The target was a transcriptional regulator of the PadR-like family. Its site was a largely helical surface combining hydrophobic side chains with polar and acidic ones, and the binder was a nanobody. All structures and binding effects described here came from computation, and none was measured in an experiment.

Target sequence: MAESRDTQLLKGVLPMLALAALARDETYGYELVTVLRDAGLDDLSTGTLYPVLTRLEREGLLTSRLVASTSGPARKYYRPSEVGRQALADHRAAWAELVAVTARVLDGAPPTPHPTDTTGTTDAPAPAADRGLLR

Starting nanobody: QVQLQESGGGLVQAGGSLRLSCAASGSRYTMSIMGWYRQAPGKQRELVAHSFDTGGTDYADSVKGRFTISRDNAKNTVYLQMNSLKPEDTAVYYCNARRYGLGFIKYEYWGQGTQVTVSS

In silico complex, binder last:
Amino acid sequence: MAESRDTQLLKGVLPMLALAALARDETYGYELVTVLRDAGLDDLSTGTLYPVLTRLEREGLLTSRLVASTSGPARKYYRPSEVGRQALADHRAAWAELVAVTARVLDGAPPTPHPTDTTGTTDAPAPAADRGLLR
Amino acid sequence: QVQLQESGGGLVQAGGSLRLSCAASGSRYTMSIMGWYRQAPGKQRELVAHSFDTGGTDYADSVKGRFTISRDNAKNTVYLQMNSLKPEDTAVYYCNARRYGLGFIKYEYWGQGTQVTVSS
């Protein structure tokens, strides 16, 4: 059921969350799954996260290095590139703006104005709706 | 709508200097990454330098110590000071500007290019 809607929302924010976590500490993919689960993405899987990491690296927002392991295959550690650090800063600013817009709509849209109440020709107020126009 | 206007290219002897500039117009947003790429005949376009709004820079190894990128955010302009020029620096130099939005959508713009020719 509702998993596909939750998955779409997660896909929309996961690249930002992954890049932000890697900006704090470079690490490899399985550890990053654990970090993000611990932050509240309880059902995050490697199958969901790894394609995100691959895309971010292909787009030049992440770089990686192989680190030898004494007990298994080498691990691929990721960190942001310098382009990636700037892209994260850009995304965080855009995200903050979206959050502010969302809060204004959720908190304050008045009912749709009566059609005969106003004219826009005198700088009359735009409809100040307390309920959202999000339909 | 965003336009990049390049200037400063030309012919110069080896060991000489040139200064490129590129002004961005038509954007309501600051371009958070501005930079220069170059393409020599028969070669792929390659990064020369980036300047980041956060204050950092990147350089290709082949130009470190000889080229300096700088920016003026008030003018939305990036500069490339090229010193100790070599014949292998001969290329068309392209201004590049970009920023990222939600979902890491890339908004990227290129100039038309300016020729730099370094004679031996």

Residues are numbered sequentially along each chain, without an antibody numbering scheme. Every swap was in the nanobody, and each variant was built on and compared with the baseline, the best design up to that point.

## Variant 1: p.Tyr100Arg

Tyr100, in CDR3, rested against target Leu61, Val83 and Ala87, while its backbone hydrogen-bonded to target Asp90. The variant was predicted to associate far less readily than the baseline. No reliable pose emerged, probably because a flexible, charged side chain was a poor substitute for a ring on this nonpolar patch.

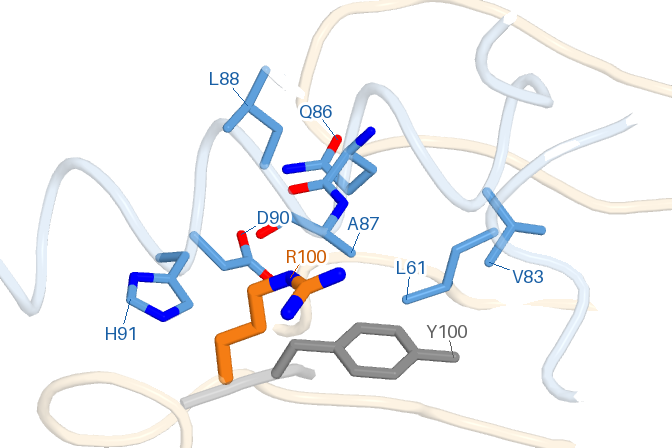
The p.Tyr100Arg swap near target Leu61, Val83, Ala87 and Asp90, with the old side chain gray, the new one orange and target residues blue. Each close-up shows one of several predicted models, with close polar atoms joined by dashes; a bond that most other predictions lack is treated as absent in the text.

## Variant 2: p.Asp58Ser + p.Phe104Trp

Asp58, in CDR2, touched target Glu82. Phe104, in CDR3, nestled among target Pro15, Met16, Leu19, Leu56, Leu61, Ala87, Leu88 and His91. With both swaps, the modelled interaction was strongly disfavoured. The complex could not be placed with confidence. Tryptophan may have been too bulky for that hydrophobic pocket, although the loss of Asp58 could also have contributed.

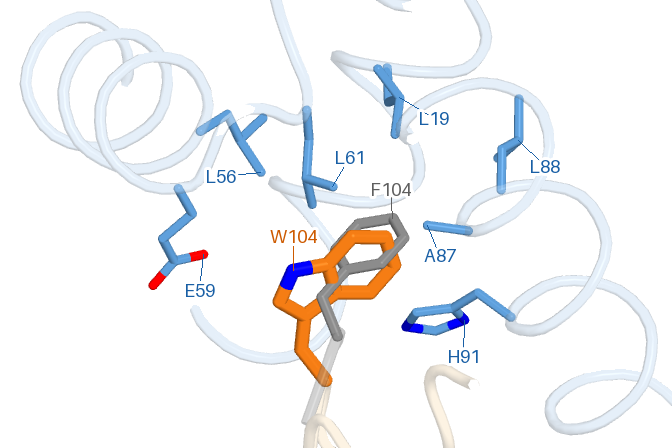
The p.Phe104Trp swap near target Leu19, Leu56, Leu61 and His91.

## Variant 3: p.Gly101Leu + p.Phe104His

Gly101, in CDR3, only grazed target His91, while Phe104 occupied the hydrophobic pocket. Incorporating these swaps sharply reduced predicted affinity, and no dependable pose was found. Histidine would have brought polar atoms among nonpolar ones, and leucine may have denied the loop a shape that glycine allowed. Either could have been responsible.

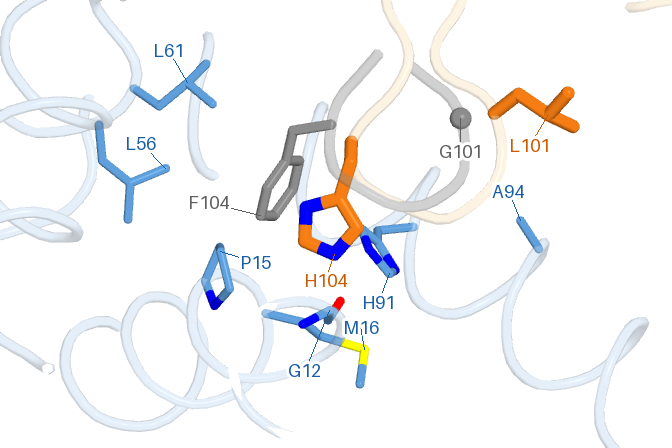
The p.Gly101Leu + p.Phe104His swaps near target Pro15, Leu56, Leu61 and His91.

## Variant 4: p.Asp53Ile

Asp53, in CDR2, made a backbone hydrogen bond to target Gln86. The variant was expected to associate about as readily as the baseline, which stayed in place. Ile53 merely brushed Gln86, and the neighbouring Thr54 also lost its backbone bond to that residue. These bonds appeared dispensable in this setting.

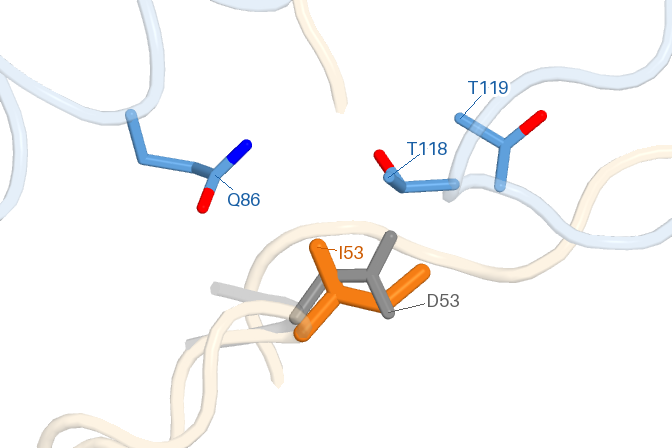
The p.Asp53Ile swap near target Gln86.

## Variant 5: p.Tyr100Gly

This swap removed the ring that lay on target Leu61, Val83 and Ala87. Interaction with the target was predicted to be heavily disfavoured, and the binder had no settled position. Glycine added no charge, so this result and the arginine one together suggested that the ring's packing itself mattered.

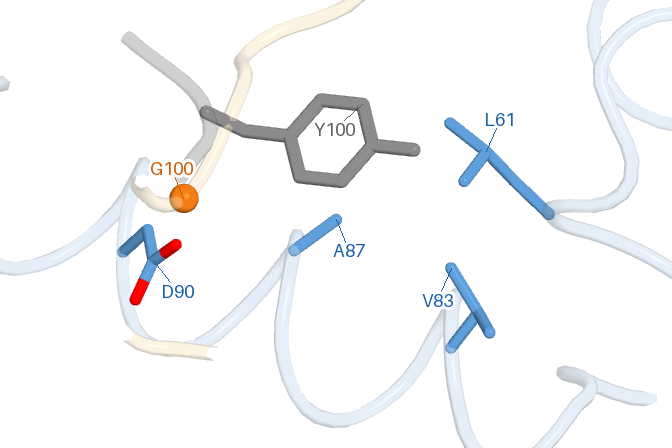
The p.Tyr100Gly swap near target Leu61, Val83, Ala87 and Asp90.

## Variant 6: p.Thr54Leu

Thr54, in CDR2, hydrogen-bonded to target Gln86 through both backbone and side chain. Introducing leucine raised computed affinity, and this variant became the baseline. The pose shifted, with Leu54 keeping the backbone bond and lying against target Gln86 and Ala89. Covering nonpolar helix surface probably paid better than an exposed side-chain hydrogen bond, for which water competes.

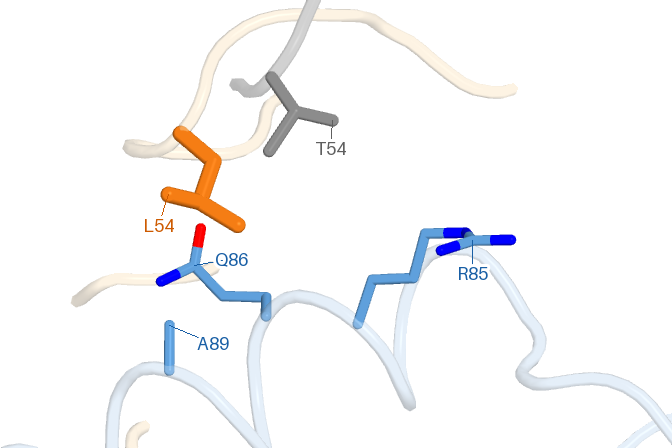
The p.Thr54Leu swap near target Arg85, Gln86 and Ala89.

## Variant 7: p.Leu54Arg + p.Tyr100Gln

Leu54 lay against target Gln86 and Ala89, and Tyr100 still covered the patch around target Val83. This variant was predicted to associate much less readily than the baseline, and it yielded no trustworthy pose. Both swaps put polar groups on nonpolar contacts. Losing Tyr100 might have sufficed, given the earlier results, so arginine at 54 could not be judged separately.

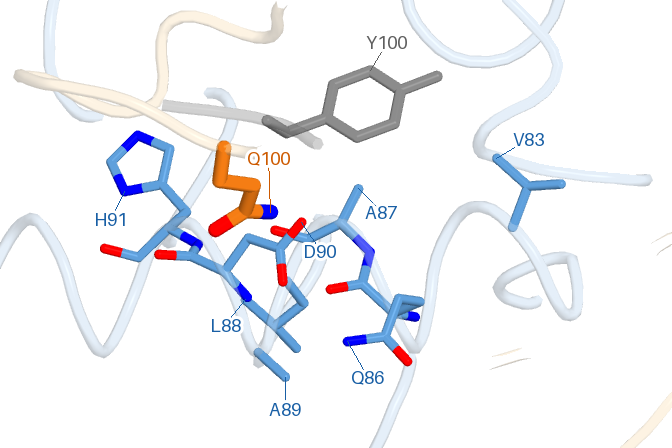
The p.Tyr100Gln swap near target Val83, Ala87 and Asp90.

## Variant 8: p.Tyr29Arg + p.Leu102Phe

Tyr29, in CDR1, made only glancing contact with Arg131 in the target's tail. Leu102, in CDR3, sat on target Ala94, Trp95 and Leu98. Under the paired swaps, the modelled interaction was favoured, and both were carried into the new baseline.

Arg29 formed a salt bridge with target Glu97, and Phe102 covered the same residues as the leucine had. The pose shifted too. Binder Tyr100 now also leaned on target Asp90, Gly101 took over from Gly103 in making a backbone bond to target His91, and Gly103 bonded backbone to backbone with target Gly12. Binder Phe104 drew away from target Met16 and Leu19, and in this baseline it lay against Pro15, Val52, Arg55 and Leu56. The charge pair, the broader ring or the reseated loop could each have helped, but neither swap was made alone.

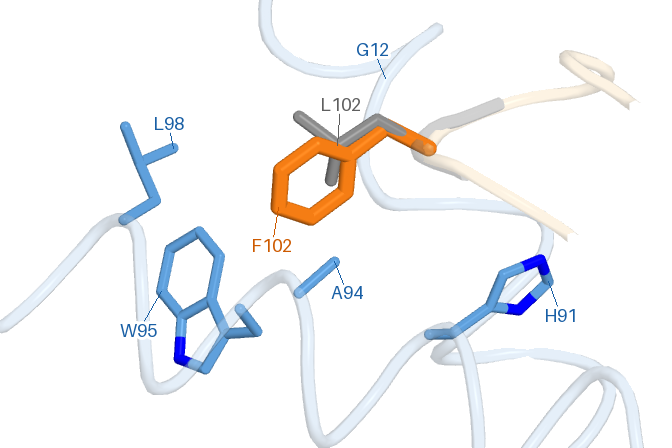
The p.Leu102Phe swap near target Ala94, Trp95 and Leu98.

## Variant 9: p.Thr30Lys + p.Arg99Ile

Thr30, in CDR1, had no lasting contact with the target, and Arg99, in CDR3, scarcely reached target Asp90. Incorporating the pair left predicted affinity about the same, so neither was kept. In a shifted pose, Lys30 remained free of steady contacts and Ile99 settled against Asp90. A nonpolar side chain beside an acidic one probably had little to gain.

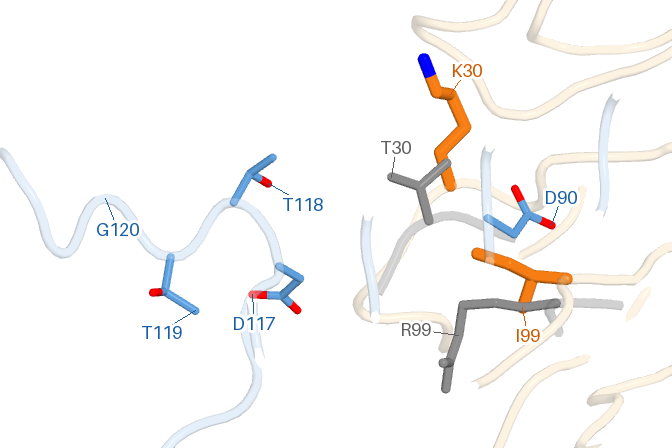
The p.Thr30Lys + p.Arg99Ile swaps, with target Asp90 and tail residues Asp117 to Gly120.

## Variant 10: p.Arg98Gly

Arg98, at the base of CDR3, just skimmed target Val83. The variant was computed to associate roughly as readily as the baseline and was not adopted. Gly98 made no steady contact, and the pose moved. Binder Phe102 exchanged target Leu98 for Gly12 and Val13, Gly103 regained its bond to target His91, and Ile33 left target Val83. These gains and losses may have cancelled out.

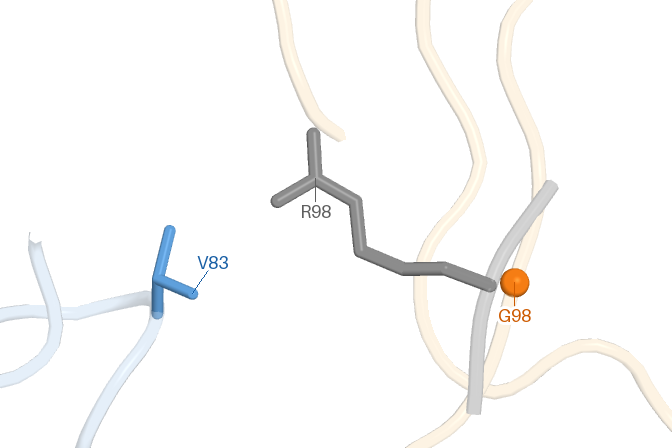
The p.Arg98Gly swap near target Val83.

## Variant 11: p.Arg29Tyr + p.Phe104Leu

Arg29 paired with target Glu97, and Phe104 contacted target Pro15, Val52, Arg55 and Leu56. With these swaps, interaction was predicted to be disfavoured. Tyr29 found no steady partner. As the pose shifted, Leu104 lodged against target Pro15, Leu19, Ala87 and His91, with a backbone bond to Arg55. Binder Phe102 and Gly103 picked up target His91 but lost Ala94 and Gly12, respectively. The missing salt bridge, the displaced loop or both could have accounted for the decline.

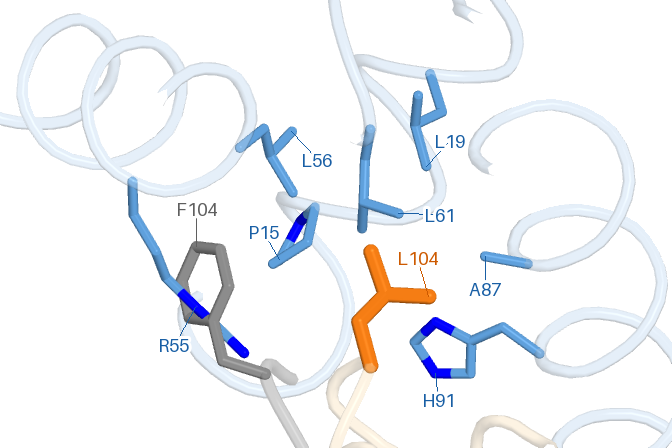
The p.Phe104Leu swap near target Pro15, Leu19, Arg55 and His91.

## Variant 12: p.Arg98Val

Arg98 had only its faint contact with target Val83. Introducing valine greatly lowered expected affinity. Val98 had no steady partner, but the rest of CDR3 rearranged. Binder Gly101 and Gly103 lost their bonds to target His91 and Gly12, Phe102 and Gly103 engaged His91, and Phe104 traded target Val52 for Met16. Since glycine had been tolerated here, the absence of arginine was an unlikely cause. Valine's branched side chain may instead have disturbed the base of the loop.

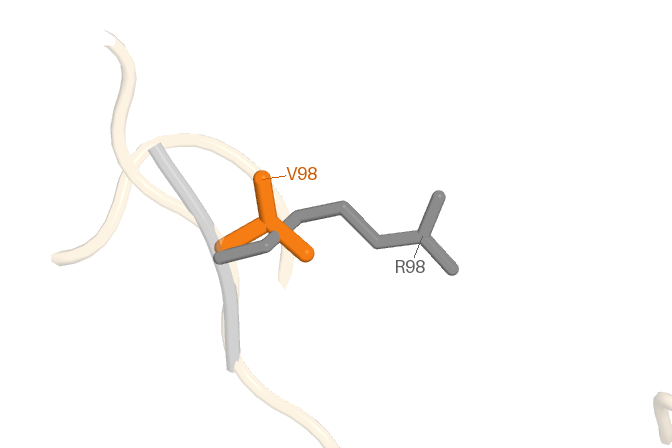
The p.Arg98Val swap, with no target residue near enough to be drawn.

## Variant 13: p.Ile33Leu

Ile33, in CDR1, pressed against target Val83 and Gln86. The variant was predicted to associate far less readily than the baseline. Leu33 kept Val83 but lost Gln86, and in the altered pose binder Phe102 came off target Ala94. The two side chains are isomers, so the position of the branch probably mattered, though these modest contact changes did not fully explain so large a drop.

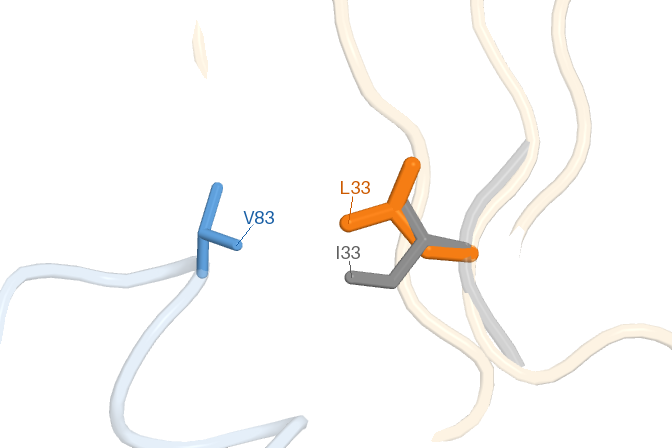
The p.Ile33Leu swap near target Val83.

## Variant 14: p.Phe104Leu

Phe104, resting on target Pro15, Val52, Arg55 and Leu56, was now swapped with Arg29 left in place. The computed interaction was disfavoured. Leu104 again moved to target Pro15, Leu19, Ala87 and His91. Binder Gly103 bonded to His91 instead of target Gly12, and Gly101 lost its own bond to His91. The smaller side chain seemed unable to hold the loop as the ring had. This swap alone thus produced a decline like that of variant 11, leaving the worth of the Arg29 salt bridge unresolved.

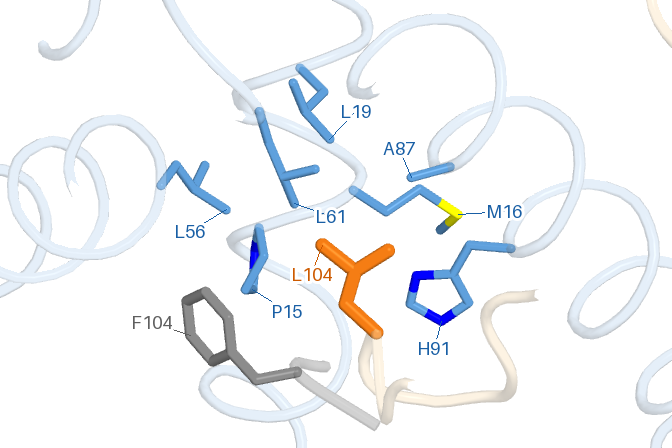
The p.Phe104Leu swap near target Pro15, Leu19, Ala87 and His91.

## Variant 15: p.Arg99Lys

Arg99 made only marginal contact with target Asp90. Incorporating lysine cut predicted affinity severely. Lys99 touched Asp90 just as lightly, but the pose changed: binder Gly103 switched from target Gly12 to His91, and Phe104 left target Val52 for Glu59. Lysine kept the charge, and isoleucine had been tolerated alongside p.Thr30Lys, so the local contacts offered no explanation. An indirect effect on the loop was possible.

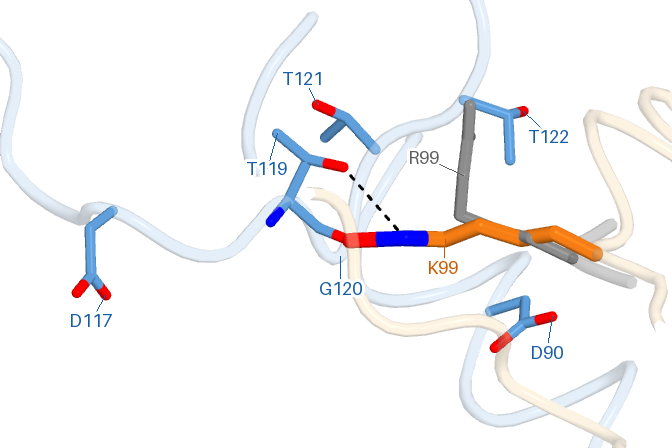
The p.Arg99Lys swap, with target Asp90 and tail residues including Asp117 and Thr119.

## The best design and the target's preferences

The best design overall was variant 8, carrying p.Tyr29Arg + p.Thr54Leu + p.Leu102Phe. It was predicted to bind better than the starting nanobody, with a confidently modelled interface.

Final nanobody: QVQLQESGGGLVQAGGSLRLSCAASGSRRTMSIMGWYRQAPGKQRELVAHSFDLGGTDYADSVKGRFTISRDNAKNTVYLQMNSLKPEDTAVYYCNARRYGFGFIKYEYWGQGTQVTVSS

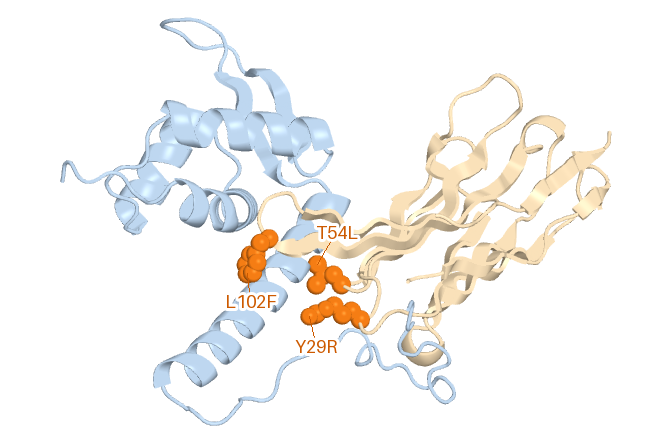
The whole final complex, with the target pale blue, the nanobody pale orange and the side chains that differ from the start as orange spheres.

The predictions favoured an aromatic CDR3 spread over the target's hydrophobic surface. Binder Tyr100 covered target Leu61, Val83 and Ala87, Phe102 covered Ala94, Trp95 and Leu98, and Phe104 met Pro15, Val52, Arg55 and Leu56. Between these rings, binder Gly101 and Gly103 supplied backbone bonds to target His91 and Gly12.

Along the target helix bearing Gln86, the predictions favoured well-fitted nonpolar side chains, namely isoleucine at binder position 33 and leucine at 54. Binder Ser32 and Phe52 went untested but contacted the same helix. Arginine at 29 suited target Glu97, although its benefit was never separated from that of Phe102.

The predictions argued against giving up Tyr100 or shrinking Phe104 to leucine, and they gave no support to tryptophan or histidine at 104, which were tried only in pairs. They also warned against leucine at 33, valine at 98 and lysine at 99, where even a mild swap or one with almost no target contact could shift the whole pose.